Engineer: The target is bacterial large ribosomal subunit protein bL21: MSENQQAIIRTGGRQFRVSTGSVLRVEKLPVEAGATVNFDVLLVGQGDTVKIGKPLVDGAKVEAKVVSHGRGPKLIVYKFRKRTNYRKKQGHRQAYTEVKITSITG

The starting nanobody is: QLQLVESGGGLVQAGGSMRLSCAASRNVADWAVGWHRQAPGKQRELVAKIYRYVQYIADSVKGRFTISRDNTKNTVYLQMNSLKVEDTAVYYCAAEDLRREETYWGQGTQVTVSS

Co-folded model of the target and the binder:
């Protein structure tokens, strides 16, 4: 049974509409996999009841579990670096964190 | 250079509350700022971290500790409620510049929880 409660959260310069059980890929978070994190809430609503933040909804939180970290599809970057002492790896892929929403409070 | 100054530590009875403050010498709004603690004989562990709109709280203190910040004061807070003897540790503020992969640490503040 779902309460159909939904929230809008912001992370990584993007906004996400989420409900409990949502799985999303967000900009990499500086926490370990398995950790529980809370997102600030821009909007939370259930049915016709909506709280809109200014910009955040006070007292509202979206809790999620960090499932994993990863990188997206490779961007093929052709670079010529024959004389540099710099040894940064090629293959530029966007780092992400996969999270599963476990609760919405508010 | 970034300087971090912790305050608010001290002695408190079990079940009590305490708030730690970490004042940064410059703007850290886009940094990951958090609290670590080190109890005697144990390794330093991450307790809480705030990064933009996201907060992490370690499982051992979930429901008891809250992290927040006031960017107008360049200050990060750790609110500690329902304190237990096992929360006794030196608490360190750390600020991470994720773009430069640099981490700055405060001097630490002692929190002692008596039974």
């Amino acid at each position: 049974m779902s309460e159909n409660q939904q929230a809008i959260i912001r992370t990584g310069g993007r906004q996400f509409r989420v409900s409990t059980g949502s799985v999303l890929r967000v900009e990499k978070l500086p926490v370990e996999a398995g950790a529980t994190v809370n997102f600030d809430v821009l909007l939370v609503g259930q049915g016709d009841t909506v709280k809109i933040g200014k910009p955040l909804v006070d007292g509202a939180k979206v809790e999620a579990k960090v499932v994993s970290h990863g990188r997206g599809p490779k961007l093929i970057v052709y670079k010529f670096r024959k004389r540099t002492n710099y040894r940064k790896k090629q293959g530029h892929r966007q780092a992400y964190t996969e999270v599963k929403i476990t609760s919405i409070t508010g | 250079q970034l300087q971090l100054v912790e305050s608010g530590g001290g002695l408190v009875q079990a079940g009590g509350s305490m708030r730690l403050s970490c004042a940064a010498s410059r703007n850290v709004a886009d940094w990951a700022v958090g609290w670590h603690r080190q109890a005697p004989g144990k390794q330093r562990e991450l307790v809480a971290k705030i990064y933009r709109y996201v907060q992490y709280i370690a499982d051992s203190v979930k429901g008891r500790f809250t992290i927040s910040r006031d960017n107008t004061k360049n200050t990060v807070y750790l609110q500690m409620n329902s304190l237990k003897v096992e929360d006794t540790a030196v608490y360190y503020c750390a600020a991470e510049d994720l773009r430069r992969e640099e981490t700055y640490w405060g001097q630490g503040t002692q929190v002692t929880v008596s039974s």

Where do they meet?

Analyst: The structures are predictions, and every effect on binding is computed from them rather than measured. Numbering is sequential along each chain, not an antibody scheme. The binder's CDR2 pairs its backbone with target Asn38 and Asp40 and covers a hydrophobic target patch of Leu29, Val31, Ala35, Val37 and Phe39. Target Pro30, in a loop, meets all three CDRs.

Engineer: What does K49V+Q55Y do in CDR2?

Analyst: Predicted affinity is far lower. Binder Lys49 donates a hydrogen bond to target Pro30's backbone, which valine's side chain cannot do, and binder Gln55 bonds to target Asp40 and Lys61. The variant has no reliable placement, so blaming lost bonds is an inference.

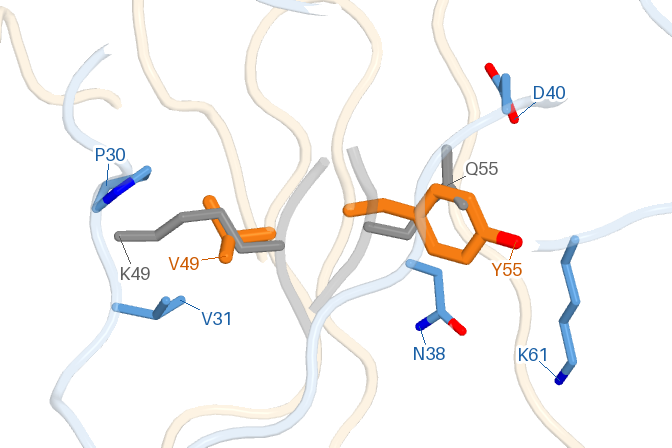
K49V+Q55Y near target Pro30, Asp40 and Lys61, with old side chains gray, new ones orange and target residues blue. Here and below, any dashes link polar atoms that lie close in one sampled model; the text counts only contacts that most of the models share.

Engineer: And Y53N+V54L?

Analyst: The modelled interaction gets much weaker, leaving no trustworthy geometry. Binder Tyr53 originally lies against target Arg10 and Asp40, and binder Val54 against target Leu29, Val37 and Phe39. Asparagine offers less surface, and leucine may have the wrong shape.

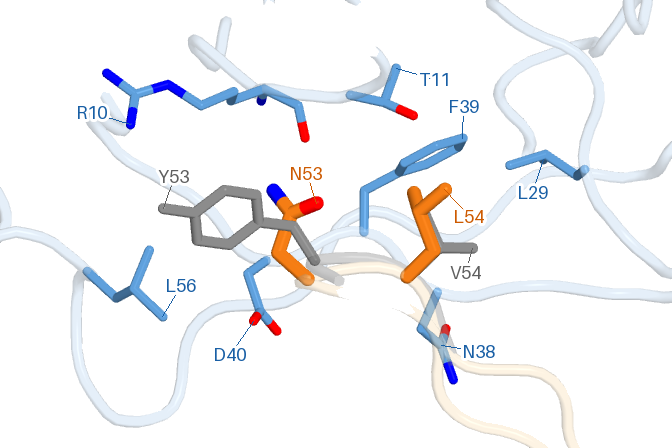
Y53N+V54L laid onto the earlier pose, near target Arg10, Leu29 and Phe39.

Engineer: What about A32W+Y56Q?

Analyst: Predicted affinity drops sharply, and the new contacts are uncertain. CDR1's small Ala32 touches target Pro30, where tryptophan may not fit. Polar glutamine also replaces a ring covering target Val31 and Ala35.

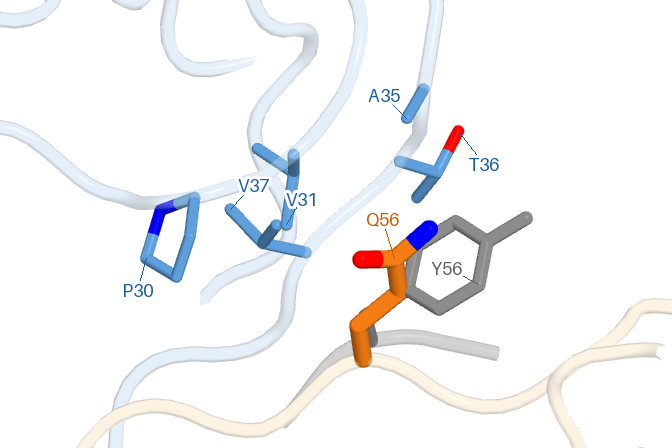
Y56Q beside target Val31 and Ala35.

Engineer: How does Y53H+V54W fare?

Analyst: The modelled interaction is weaker, with no dependable placement. Histidine shrinks the ring that meets target Arg10, while tryptophan may be too broad for valine's place on the hydrophobic patch.

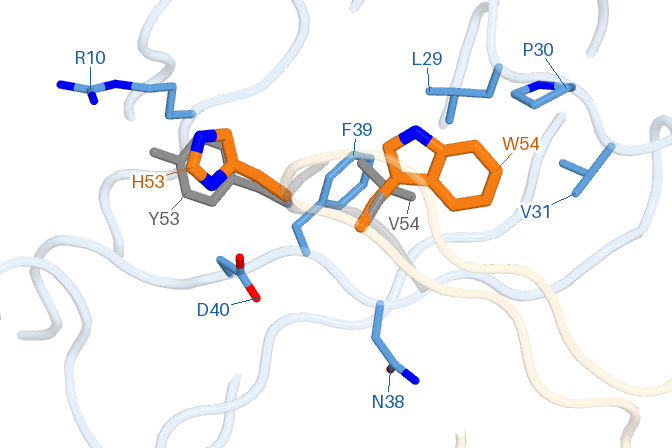
Y53H+V54W near target Arg10, Leu29 and Phe39.

Engineer: And Y53G+Y56L?

Analyst: Predicted affinity is higher, making this the working design. Binder Gly53 gives up tyrosine's contacts with target Arg10 but keeps the backbone bond to Asp40. Binder Leu56 still covers target Val31 and Ala35, while binder Lys49 loses its packing against target Pro30. These contacts don't explain the gain.

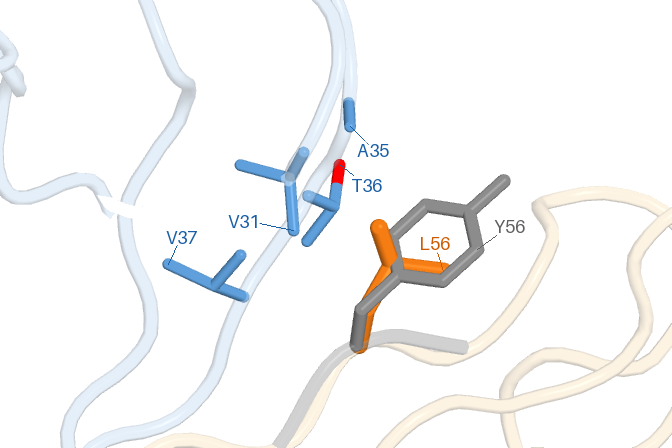
Y56L beside target Val31, Ala35 and Val37.

Engineer: From there, Y51W+L56V?

Analyst: The modelled interaction weakens greatly. Binder Trp51 adds target Glu27 to tyrosine's contacts with Leu29 and Pro30, but binder Val56 loses target Ala35. Valine may be too short, or tryptophan too bulky.

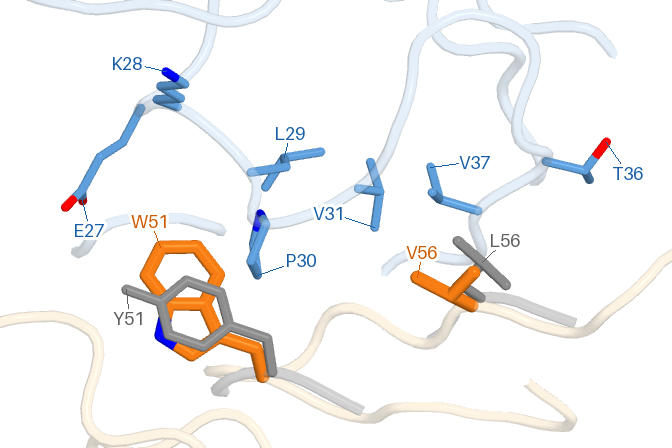
Y51W+L56V near target Glu27, Pro30 and Val31.

Engineer: What happens with G53R+V54S?

Analyst: Predicted affinity falls a long way, and the binder's position is unresolved. Serine puts a hydroxyl where valine meets the hydrophobic patch, and arginine may be repelled by target Arg10.

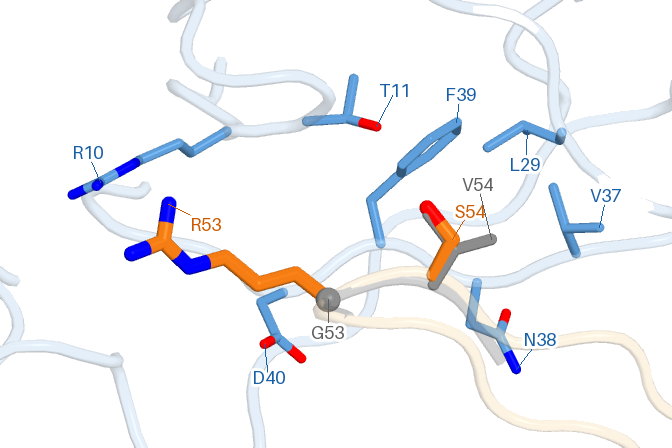
G53R+V54S laid onto the earlier pose, near target Arg10, Val37 and Phe39.

Engineer: And R52I+V54F+Q55R?

Analyst: This gives a much weaker modelled interaction, without a credible arrangement. Isoleucine cannot keep binder Arg52's salt bridge to target Glu27, and the glutamine bonding to target Asp40 is replaced. Rigid phenylalanine may also crowd the patch.

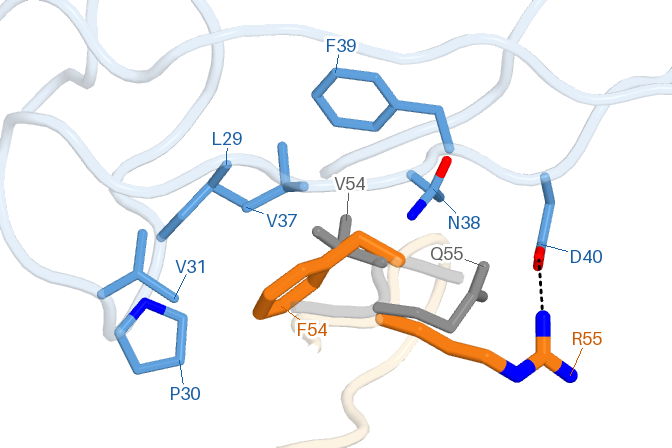
V54F+Q55R near target Leu29, Phe39 and Asp40.

Engineer: What about K49E+L98D?

Analyst: Expected affinity is far lower. Binder Lys49 bonds to target Pro30's backbone, and CDR3's Leu98 rests against that proline. The new geometry is uncertain, but carboxylates seem ill suited to both a backbone carbonyl and a nonpolar ring.

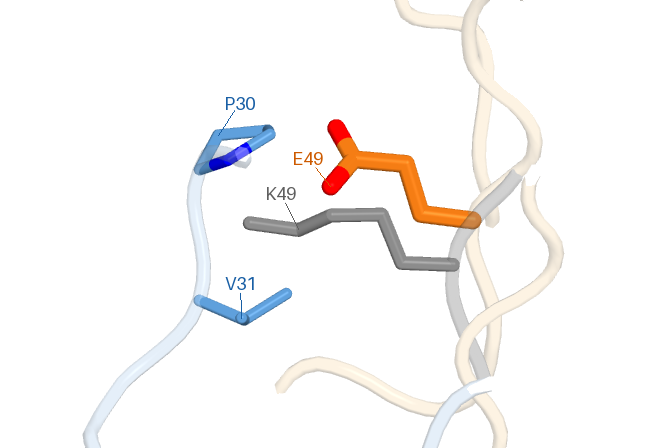
K49E beside target Pro30 and Val31.

Engineer: How about Y51E+G53S+Q55F?

Analyst: The modelled interaction gets far weaker, and no placement is convincing. Glutamate puts charge where a ring covers target Leu29 and Pro30, and phenylalanine cannot reproduce glutamine's hydrogen bond to target Asp40. Either could contribute.

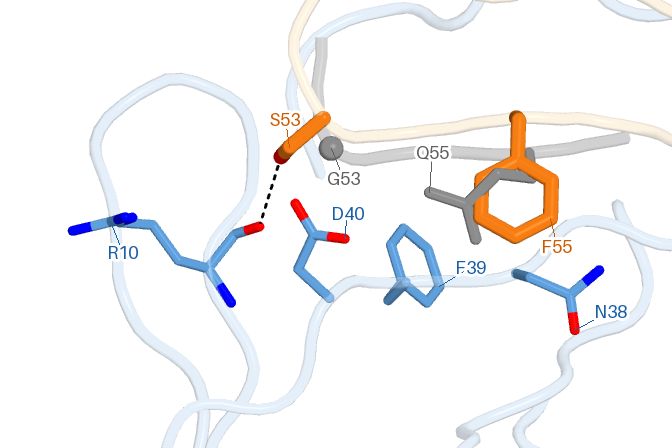
G53S+Q55F near target Arg10, Asn38 and Asp40.

Engineer: And R52D+Q55T?

Analyst: Predicted affinity rises, and this becomes the working design. Binder Asp52 trades the salt bridge with target Glu27 for a hydrogen bond to target Gly12's backbone. Binder Thr55 keeps the backbone pairing with target Asn38 but loses the Asp40 bond. The new loop contact plausibly helps, though neither mutation is isolated.

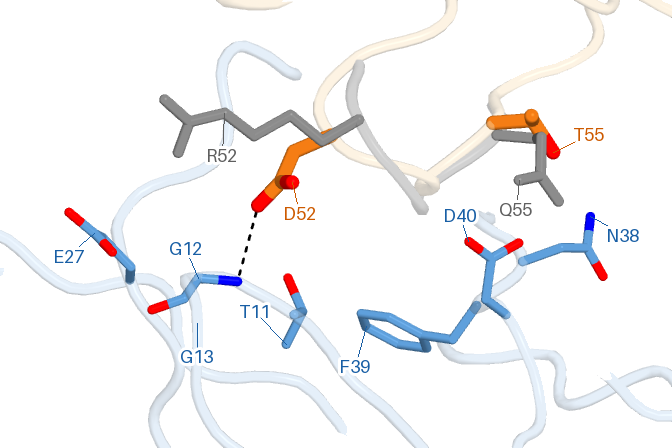
R52D+Q55T near target Gly12, Glu27, Asn38 and Asp40.

Engineer: What does G53M+T55R+L98V do?

Analyst: Predicted affinity is about the same, so the working design stays. Where glycine now only grazes the target, binder Met53 lies against target Arg10, Asp40 and Leu56 and bonds to Asp40's backbone. Binder Arg55 adds a salt bridge to that aspartate, and binder Val98 still meets target Pro30. Extra contacts need not bring a gain.

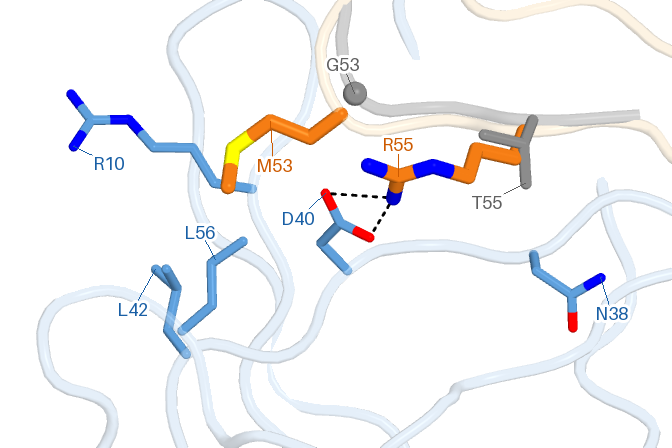
G53M+T55R near target Arg10, Asp40 and Leu56.

Engineer: And W31F+D52R+G53H?

Analyst: The modelled interaction gets weaker. Binder Arg52 loses the bond to target Gly12 and only brushes Glu27, which may outweigh binder His53's new bonds to target Asp40. CDR1 position 31 makes no consistent contact with either ring.

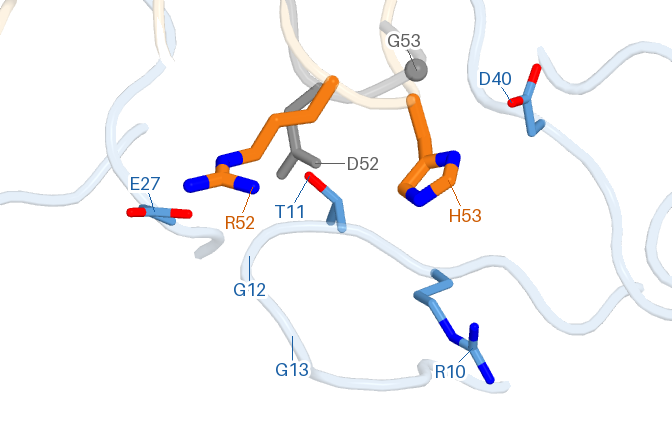
D52R+G53H near target Gly12, Glu27 and Asp40.

Engineer: What about Y51F+V54M+T55Q?

Analyst: The modelled interaction gets stronger, and all three mutations enter the working design. Binder Met54 reaches target Val31 as well as Leu29, Val37 and Phe39, perhaps because an unbranched, flexible chain can follow the patch. Binder Gln55 regains the bond to target Asp40, and binder Phe51 covers target Leu29 and Pro30 without a hydroxyl. Their contributions can't be separated.

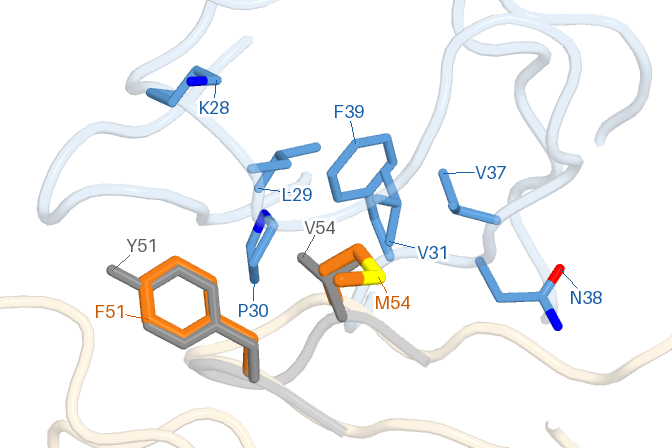
Y51F+V54M near target Leu29, Pro30, Val31 and Phe39.

Engineer: And F51Y+L56Y?

Analyst: Predicted affinity holds level, and the working design is unchanged. Binder Tyr51 keeps phenylalanine's contacts, while binder Tyr56 adds target Ala35 to Val31 and Val37. Both positions appear to have room for tyrosine.

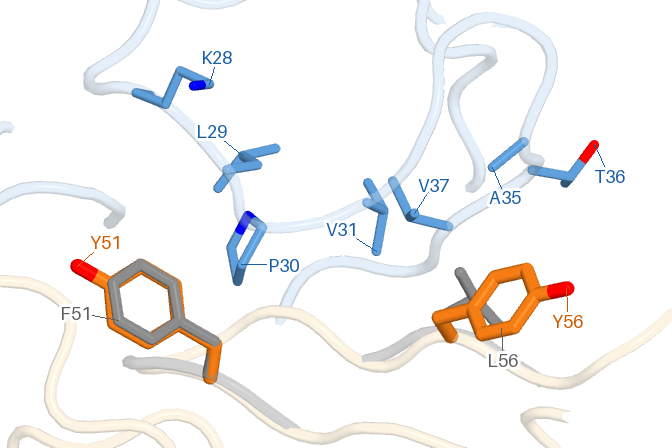
F51Y+L56Y near target Pro30, Val31 and Ala35.

Engineer: How does G53R+Q55K fare?

Analyst: Computed affinity is much lower, with the binder's placement in doubt. Both original residues hydrogen-bond to target Asp40. Positive charges might seem suited to that acid, but nearby target Arg10 may oppose them.

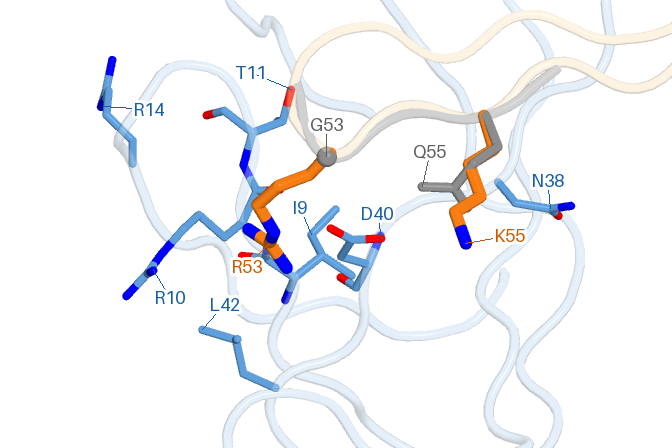
G53R+Q55K laid onto the earlier pose, near target Arg10, Arg14 and Asp40.

Engineer: And D52G+Q55M+L56V?

Analyst: The modelled interaction is far weaker. Binder Gly52 loses the bond to target Gly12, and binder Met55 the bond to target Asp40. Binder Val56 retains target Val31 and Val37, and binder Met54 even gains target Pro30, so the missing polar contacts are a plausible cause.

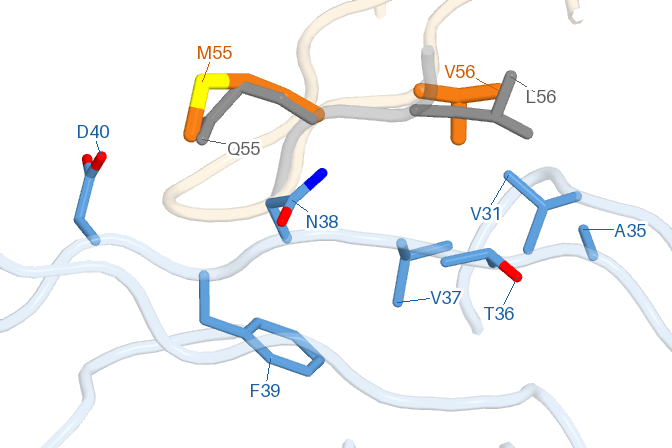
Q55M+L56V near target Val31, Val37 and Asp40.

Engineer: What happens with A32W+D52Q+Q55A?

Analyst: Predicted affinity falls steeply, and the new contacts can't be trusted. Tryptophan may again crowd target Pro30, while the side chains bonding to target Gly12 and Asp40 are both replaced.

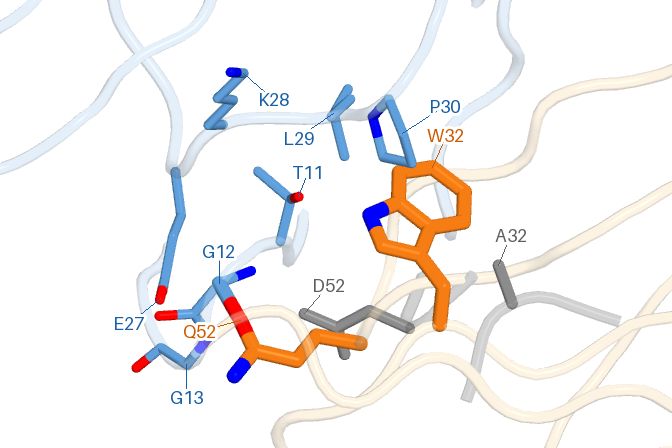
A32W+D52Q near target Gly12, Glu27 and Pro30.

Engineer: And K49F+G53I?

Analyst: The modelled interaction becomes much weaker, with no settled geometry. Phenylalanine cannot supply lysine's bond to target Pro30, and branched isoleucine may disturb the backbone pairing glycine makes with target Asp40.

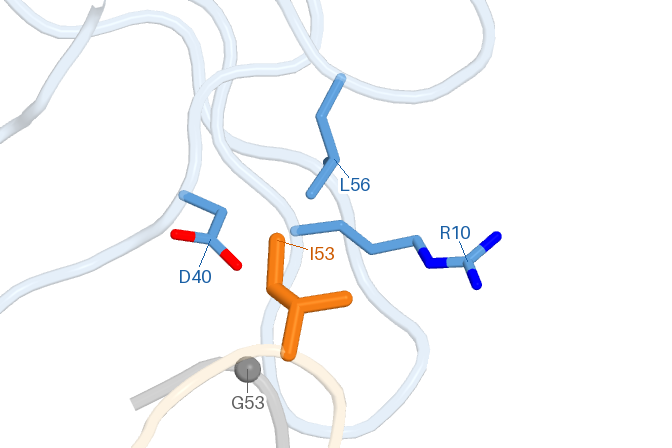
G53I beside target Arg10, Asp40 and Leu56.

Engineer: Which design ranks highest overall?

Analyst: The one carrying Y51F+R52D+Y53G+V54M+Y56L relative to the start, with far higher predicted affinity and a confidently modelled interface: QLQLVESGGGLVQAGGSMRLSCAASRNVADWAVGWHRQAPGKQRELVAKIFDGMQLIADSVKGRFTISRDNTKNTVYLQMNSLKVEDTAVYYCAAEDLRREETYWGQGTQVTVSS

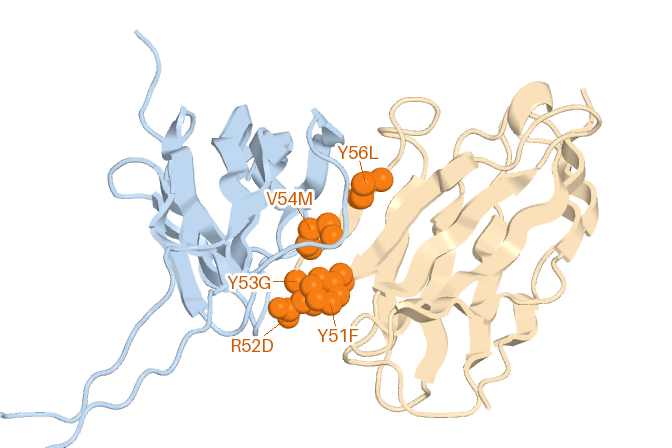
The whole complex, with the target pale blue, the binder pale orange and side chains differing from the start as orange spheres.

Engineer: What does this target want from a binder?

Analyst: The predictions favor a CDR2 that pairs its backbone with target Asn38 and Asp40 and covers the hydrophobic patch. On the binder, that means phenylalanine or tyrosine at 51, methionine or valine at 54, and leucine or tyrosine at 56. Binder Lys49, Asp52 and Gln55 supply hydrogen bonds to target Pro30, Gly12 and Asp40, respectively, though 55 also accommodates threonine or arginine in some combinations. Glycine suffices at 53. Binder Ala32 and Leu98 flank target Pro30, and framework Lys62 forms a salt bridge with target Glu63.

They disfavor designs that replace binder Lys49, put tryptophan at 32, arginine at 53 or valine at 56, or bring leucine, serine or an aromatic ring to 54. Those mutations all come with others, so each warning is an inference.